# Shaping a nanobody against histidinol-phosphate aminotransferase 2

The target is histidinol-phosphate aminotransferase 2 from Pseudomonadota, possibly one domain of it: MQDTEYLEEGRRLNESGMLQLQEGFRELGLGWIPSKGNFICVDLGQVAAPVFQGLLREGVIVRPVANYGMPNHLRITIGLPAENSRFLEALAKVLARG

The starting nanobody, numbered sequentially along its chain: QVQLVESGGGLVQPGGSLRLSCAASGSISDIRVMGWYRQAPGKQRELVAHIFSRGLTVYADSVKGRFTISRDNAKNTVYLQMNSLKPEDTAVYYCNERTTEPGIPLFAKEGVYESWGQGTQVTVSS

A model of the two together, with the target as the first chain:
């Protein structure tokens, strides 16, 4: 019973984090690929490698997926609310620079 | 069309504070992000802060922790509270807004439209 409560709480946090990230992507005018897992793939509308490197310089680690034929996407693990916010701030900053 | 009017610049001593205001004329629904940029003599214009329509904020590393961007939606006005000012903050500060065509990423090279204010001078000097 208590294990079921932990599993349900984790699912709720994942769902809210997914919505948080989607809202941020909508703010930035970016698309995404829906997922039922603990990740989301954002479509940057541009080659992802420079953005990936910019995020690294901001201390944010994400997963490039160019080797899966998706050179304009990044795979983002859904985190806690503060982690998701830090990622979105870094992404907006990197995209603004260019 | 969006017109931007800045105010609040001036001369201040190091360690002092100023609050810049930027009033926008136009529809809130067209503006996706507003922000402040600055340009010091002999330097390129650089981002200071952005505030997005749903509240996401971004700051340059050089001002993080000292400057705060905020928005009053009822007045279509964005503020920049500048604390702990340093001589290096001396620059002309420009208000900026950005809109896009539907479906276009906010920082794309095409389908993006900007308006700029005329700028307000901030001078930090003894």
């Amino acid at each position: 019973m208590q294990d079921t409560e932990y599993l349900e709480e984790g699912r709720r946090l994942n769902e809210s984090g997914m919505l948080q990230l989607q809202e941020g992507f909508r703010e930035l005018g970016l698309g995404w690929i829906p997922s039922k897992g603990n990740f989301i793939c954002v479509d940057l509308g541009q080659v992802a490698a420079p953005v990936f490197q910019g995020l690294l310089r901001e201390g944010v680690i994400v997963r490039p997926v160019a080797n899966y034929g998706m050179p304009n996407h990044l795979r983002i693990t859904i985190g806690l609310p503060a982690e998701n916010s830090r990622f979105l701030e870094a992404l907006a900053k990197v995209l603004a620079r260019g | 069309q969006v017109q931007l009017v800045e105010s609040g610049g001036g001369l201040v001593q190091p360690g002092g504070s100023l609050r810049l205001s930027c009033a926008a004329s136009g529809s809130i629904s067209d503006i996706r992000v507003m922000g402040w940029y600055r340009q010091a003599p002999g330097k390129q214009r650089e981002l200071v802060a952005h505030i997005f329509s749903r509240g996401l904020t971004v700051y340059a590393d050089s001002v993080k922790g000292r400057f705060t961007i905020s928005r009053d939606n009822a007045k279509n006005t964005v503020y920049l509270q500048m604390n702990s000012l340093k001589p290096e903050d001396t620059a002309v500060y420009y208000c900026n807004e950005r809109t896009t065509e539907p479906g276009i990423p906010l920082f794309a090279k095409e389908g993006v439209y900007e308006s700029w204010g005329q700028g307000t001078q901030v001078t930090v000097s003894s």

All structures and binding outcomes here are computed predictions, not measurements.

## CDR2 and the target helix around Glu27

The first variant is R54G+I104T. The binder's Arg54 forms a salt bridge with target Glu23 and rests against Glu27, while Ile104 grazes target Gly29. As a result of these mutations, predicted affinity is neither gained nor lost, and the starting design remains the baseline. Gly54 loses the salt bridge but keeps a backbone hydrogen bond to Glu27, suggesting that the main chain matters more here than the charge.

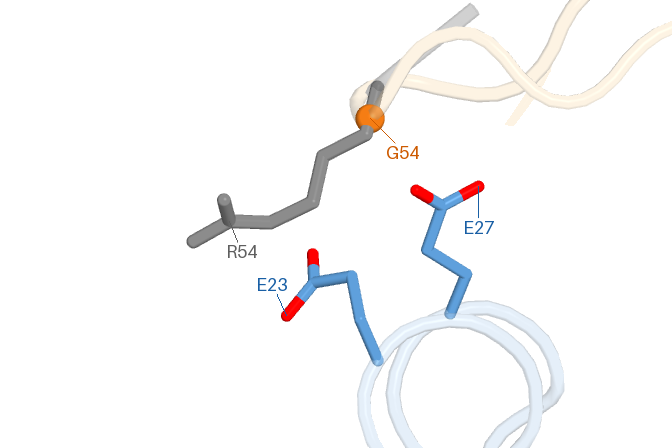
R54G beside target Glu23 and Glu27, with the old side chain gray, the new one orange and target residues blue. These views use one predicted model apiece and draw its polar contacts as dashes; some don't hold up in repeat predictions, and the text doesn't count them.

F52K+R54H replaces the same arginine along with Phe52, which lies against target Leu28 and Ala92. Predicted binding is far worse than the baseline's. No reliable bound arrangement emerges. Putting lysine on a nonpolar patch is a plausible cause, though the histidine may contribute.

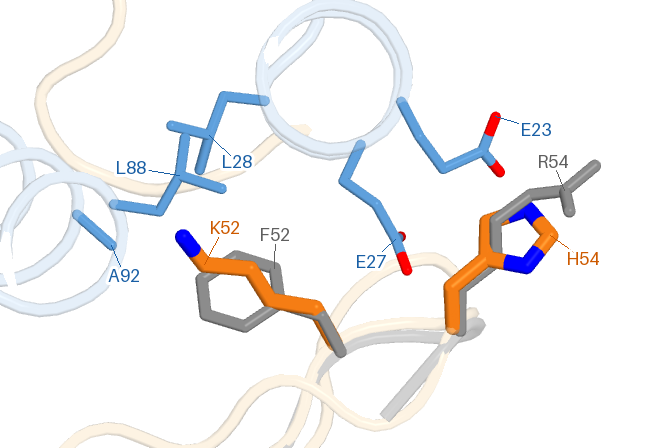
F52K+R54H laid onto the earlier pose, with target Glu23, Glu27, Leu28, Leu88 and Ala92.

The next change is L56P, where leucine lightly touches target Glu27, Leu28, Leu88, Glu89 and Ala92. The predicted outcome is a steep decline. The nanobody cannot be placed confidently, perhaps because this version of the loop cannot accommodate proline's restricted backbone.

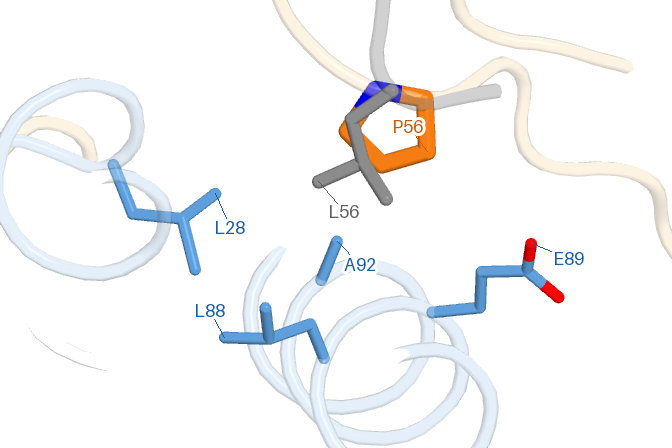
L56P near target Leu28, Leu88, Glu89 and Ala92.

## CDR2, CDR3 and the patch at target Leu95 and Ala96

G55V+F107Y alters Gly55, which brushes target Glu27, and Phe107, which sits on target Leu95 and Ala96. With this pair, modelled binding gets better, and the variant becomes the baseline. Val55 makes a backbone hydrogen bond to Glu27, and Tyr107 keeps the old ring's contacts. Valine may steady a flexible loop, but this comparison cannot divide the credit.

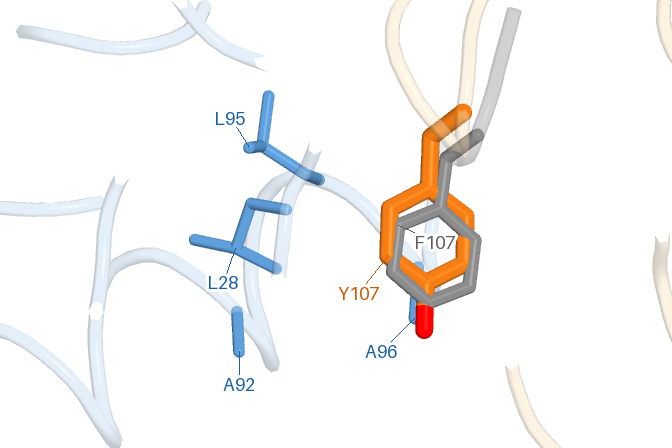
F107Y with target Leu28, Ala92, Leu95 and Ala96.

S53H+Y107W enlarges both Ser53, in slight contact with target Glu27, and the ring on target Leu95 and Ala96. As a result, predicted affinity falls. His53 still only skims Glu27, while Trp107 additionally reaches target Leu28 and the binder's Val58 leaves target Ala92. Extra bulk at either site may disturb the fit.

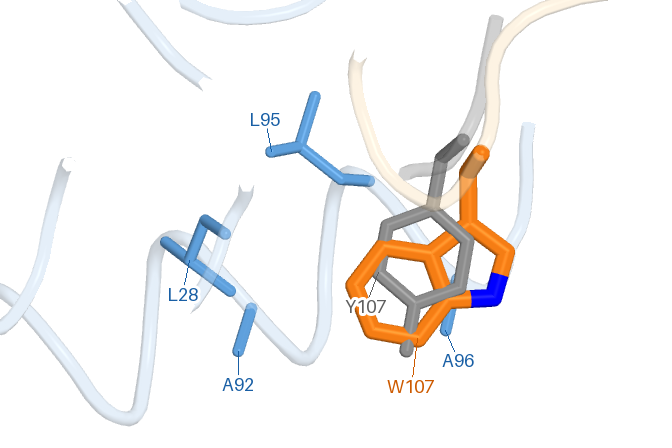
Y107W with target Leu28, Ala92, Leu95 and Ala96.

T57L replaces a threonine that just reaches target Glu89. Computed binding is worse than the baseline's. Leucine makes the same marginal contact, so the contacts do not explain the loss.

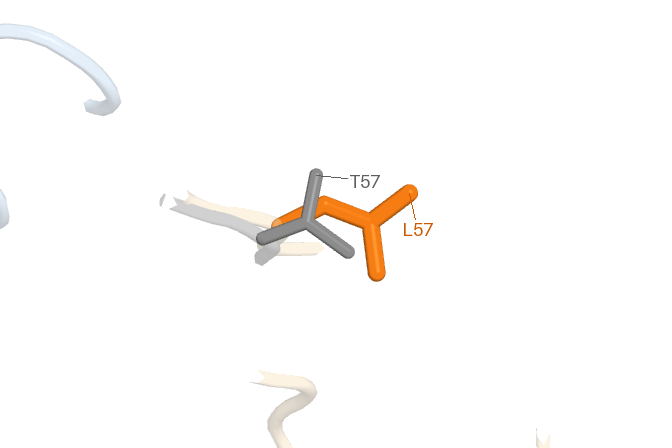
T57L, with no target residue close enough to draw.

Another change, Y107L, exchanges the ring on target Leu95 and Ala96 for a branched side chain. The predicted outcome is a large decline. No dependable pose remains, which suggests that hydrophobicity alone cannot substitute for the ring's shape and reach.

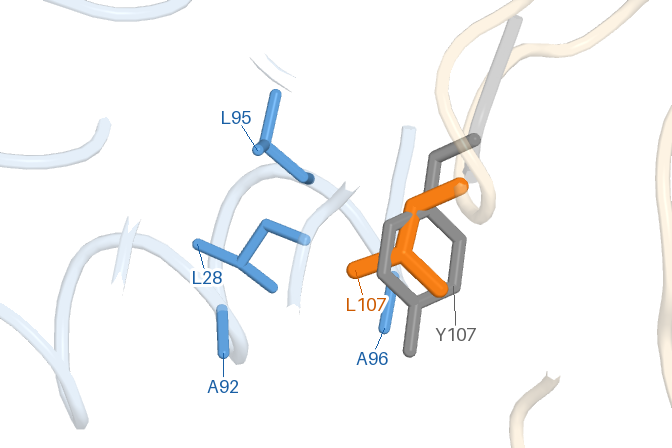
Y107L near target Leu28, Ala92, Leu95 and Ala96.

## CDR2 between the target's two helical stretches

In the current baseline, Leu56 nestles against target Glu27, Leu28 and Leu88, with a backbone hydrogen bond to Glu27. When it comes to L56K, predicted binding gets much worse. The complex has no well-defined arrangement, possibly because burying a charge beside those leucines is costly.

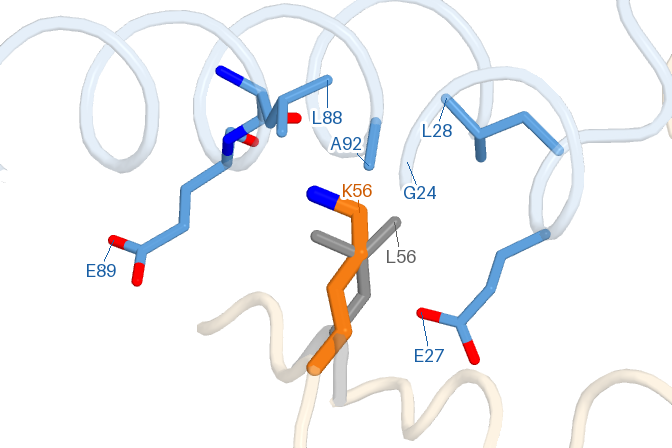
L56K laid onto the earlier pose, among target Gly24, Glu27, Leu28, Leu88, Glu89 and Ala92.

L56N puts a neutral amide into the same site by target Glu27, Leu28 and Leu88. As a result, affinity is expected to drop. Asn56 gives up the leucine's contacts and leans on target Glu89, while the binder's Val55 reaches target Gly24 and Leu88. Those gains apparently fail to repay the lost packing and hydrogen bond.

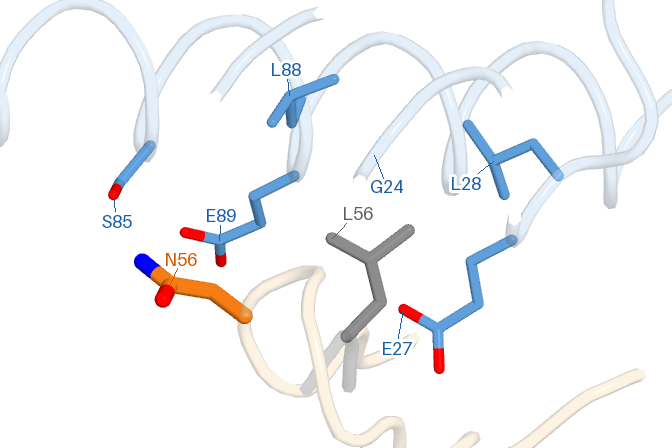
L56N among target Gly24, Glu27, Leu28, Ser85, Leu88 and Glu89.

L56P returns, now replacing the leucine on target Glu27, Leu28 and Leu88 in a binder carrying Val55 and Tyr107. Predicted binding is far better than the baseline's, and proline is carried forward. Pro56 settles against target Ser85, Leu88 and Glu89. Val55 now covers target Gly24, Glu27 and Leu28, while Arg54 stops packing against Glu27.

Val55 and Pro56 thus take one helical stretch each. The identical mutation fares badly in the starting design, so its value depends on context. The neighboring valine is the likelier reason, although Tyr107 also differs.

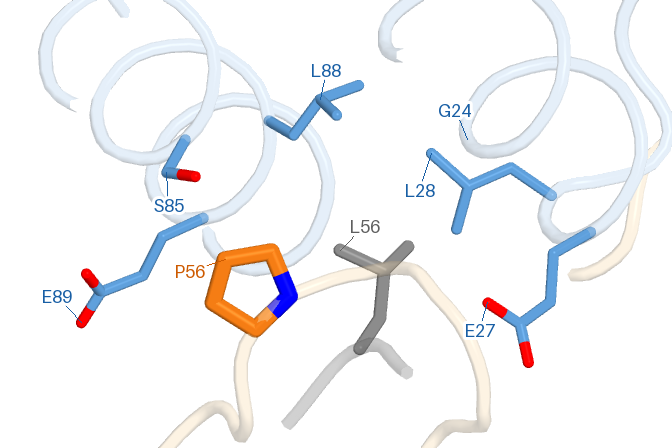
L56P among target Gly24, Glu27, Leu28, Ser85, Leu88 and Glu89.

The binder next receives V58P, at a valine resting on target Ala92 and Lys93. The outcome is a sharp decline in predicted binding. Pro58 holds no consistent target contact, and Pro56 loses target Leu88. Proline lacks a backbone NH and may distort the strand supporting the loop.

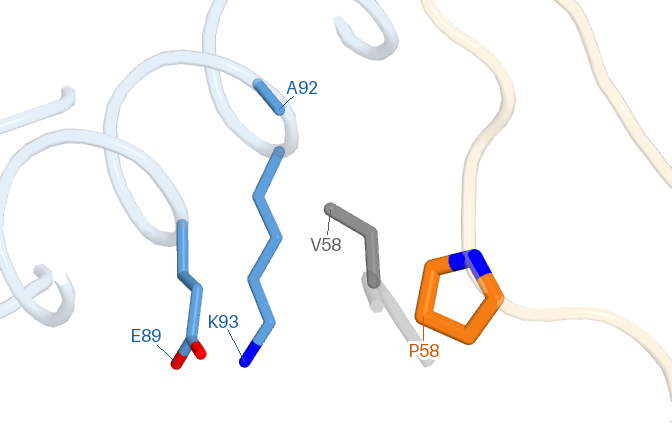
V58P with target Glu89, Ala92 and Lys93.

P56H swaps the proline on target Ser85, Leu88 and Glu89 for a larger, polar ring. Here modelled binding gets far worse. No convincing pose is found; histidine may crowd the site while also releasing the backbone constraint.

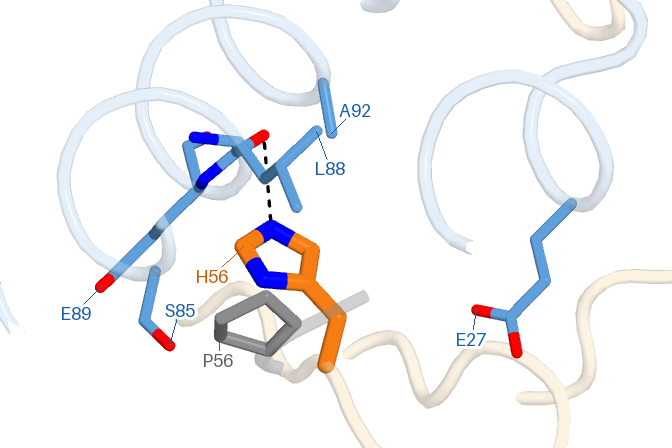
P56H near target Glu27, Ser85, Leu88, Glu89 and Ala92.

P56D places a carboxylate where that proline meets target Ser85, Leu88 and Glu89. As a result, much predicted affinity is lost. The placement is again uncertain. Repulsion from target Glu27 and Glu89 could add to the cost of removing proline.

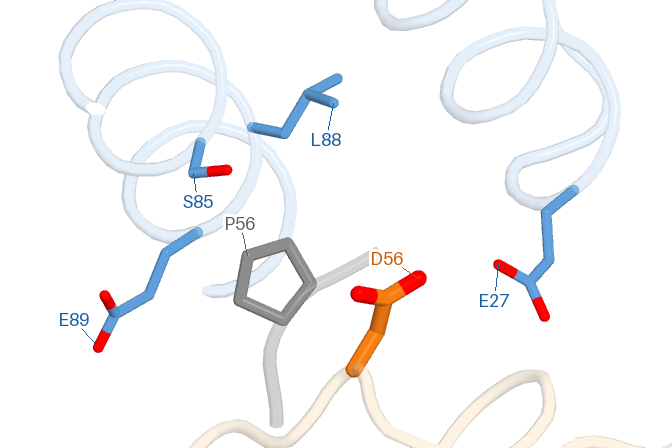
P56D laid onto the earlier pose, with target Glu27, Ser85, Leu88 and Glu89.

## The rim and center of the CDR2 and CDR3 surface

H50L changes a histidine with no persistent target contact. Predicted binding is better than the baseline's, making this the new baseline. Leu50 only grazes target Ala96. The binder's Val58 trades target Ala92 for Glu89, and Arg54 loses packing against target Glu23 but retains the salt bridge. These shifts offer no clear explanation; leucine may help indirectly by supporting the loops.

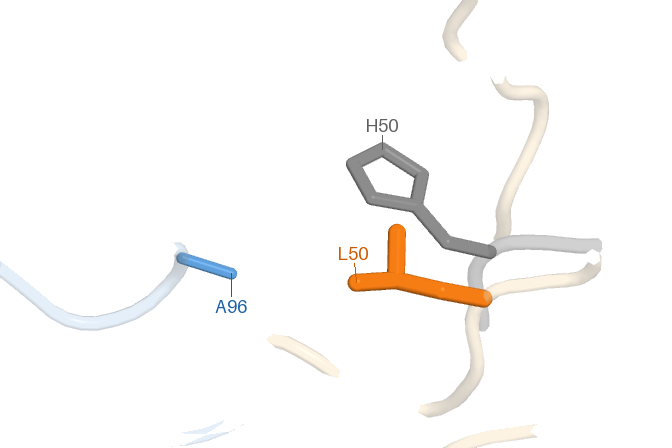
H50L with target Ala96.

A double change follows, S53G+L106Y. Ser53 now has a backbone hydrogen bond to target Glu27, while Leu106 lies against target Leu28 and bonds to it backbone to backbone. The computed outcome is a large decline. Both bonds survive, and Tyr106 adds packing on target Ala96 and hydrogen bonds to the backbone of Ala92 and Ala96. The binder's Tyr107, however, shifts from Ala96 to target Leu30. Competition between the tyrosines, or glycine's flexibility, may outweigh the added contacts.

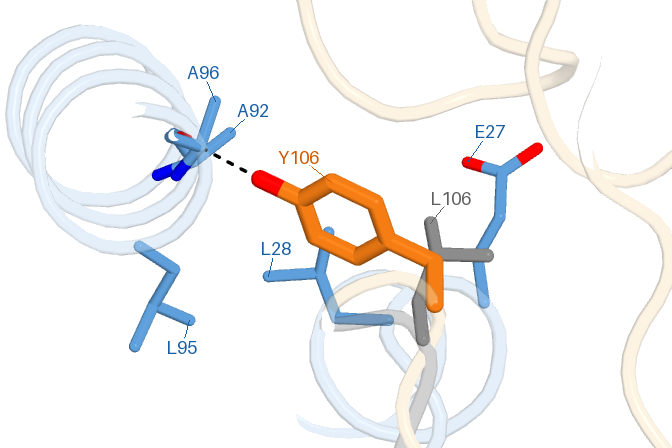
L106Y with target Glu27, Leu28, Ala92, Leu95 and Ala96.

T57N+Y107I alters the threonine skimming target Glu89 and the ring on target Leu95 and Ala96. For this pair, predicted binding gets worse. Asn57 remains peripheral, and Ile107 keeps Leu95 but loses Ala96. This fits a preference for a ring at 107, but position 57 has also proved sensitive, so either mutation could be responsible.

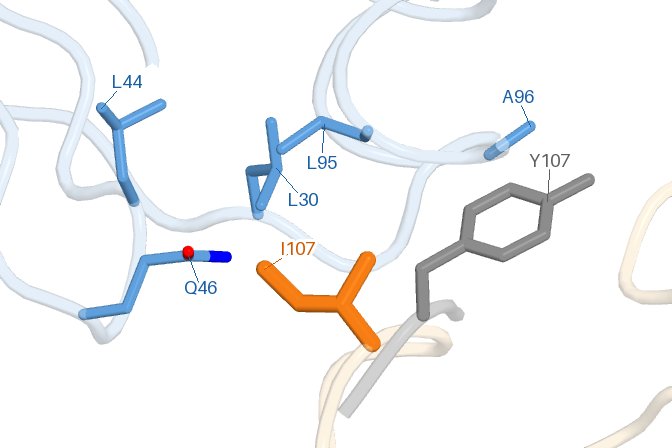
Y107I with target Leu30, Leu44, Gln46, Leu95 and Ala96.

V55G restores the original glycine, removing the side chain on target Gly24, Glu27 and Leu28. As a result, predicted affinity falls steeply. Gly55 makes no lasting contact, the binder's Ser53 and Arg54 lose their backbone bonds to Glu27, and Phe52 leaves target Ala92. Arg54 gains a salt bridge to Glu27 but approaches the positive target Arg26. This single mutation shows that valine matters in this background, probably by seating the whole loop.

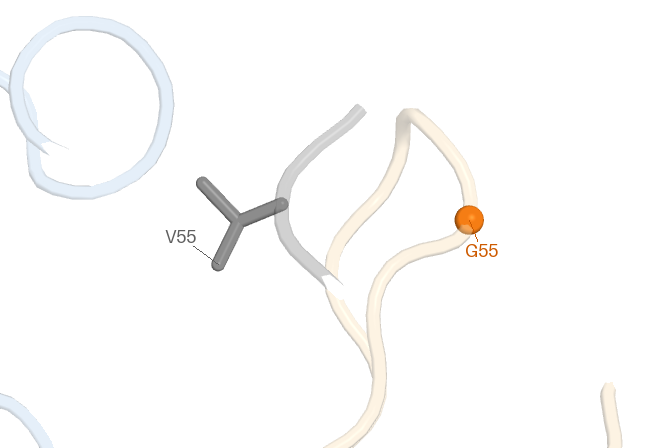
V55G, with the old binder laid onto the new pose and no target residue close enough to draw.

V58M+I104D lengthens the side chain on target Glu89 and Lys93 and puts a charge where Ile104 brushes target Gly29. Modelled binding is far worse than the baseline's. With no trustworthy pose, crowding by methionine cannot be distinguished from an unfavorable aspartate.

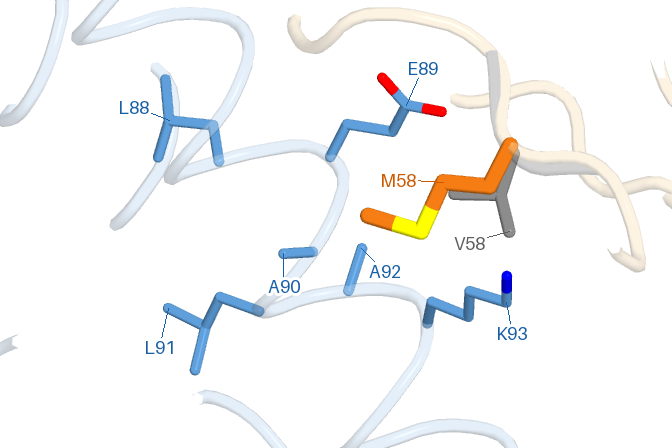
V58M laid onto the earlier pose, beside target residues Leu88 through Lys93.

## The whole interface

The best design carries H50L+G55V+L56P+F107Y and is predicted, with a confidently modelled interface, to bind far better than the start.

Its sequence: QVQLVESGGGLVQPGGSLRLSCAASGSISDIRVMGWYRQAPGKQRELVALIFSRVPTVYADSVKGRFTISRDNAKNTVYLQMNSLKPEDTAVYYCNERTTEPGIPLYAKEGVYESWGQGTQVTVSS

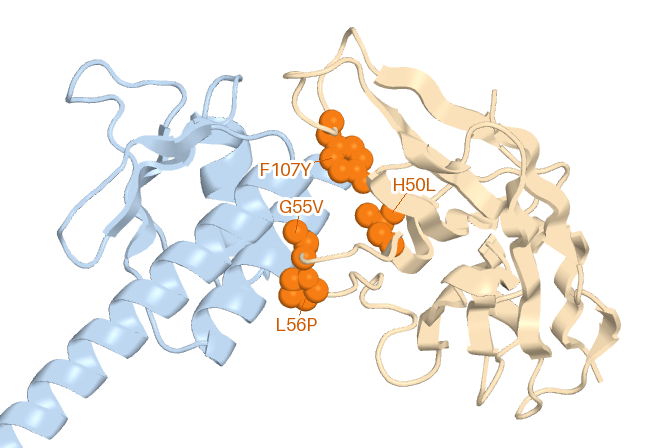
The final complex, with the target pale blue, the binder pale orange and side chains that differ from the start as orange spheres.

The predictions favor a CDR2 loop that spans the target's two helical stretches with compact, nonpolar side chains. Val55 covers target Gly24, Glu27 and Leu28, while Pro56 faces target Ser85 and Glu89; proline's benefit appears only with Val55 and Tyr107 present. The backbone of binder residues 53 to 55 hydrogen-bonds to Glu27. Around them, the favored design keeps Phe52 on target Leu28 and Ala92, Val58 on target Glu89 and Lys93, threonine at 57 and leucine at 50.

In CDR3, the predictions favor keeping Leu106 against target Leu28 and a single aromatic ring at 107 over target Leu95 and Ala96, although tyrosine is never compared with phenylalanine in isolation. Arg54's salt bridge appears dispensable in the starting design. The bridges from binder Asp61 to target Lys93 and from binder Lys64 to target Glu89 remain untested.

The predictions disfavor glycine at 55, polar or charged residues at 56, proline at 58, and leucine at 57 or 107. Larger rings at 106 and 107 also fare poorly, though only tested alongside other mutations, and their extra contacts are no guarantee of better predicted binding.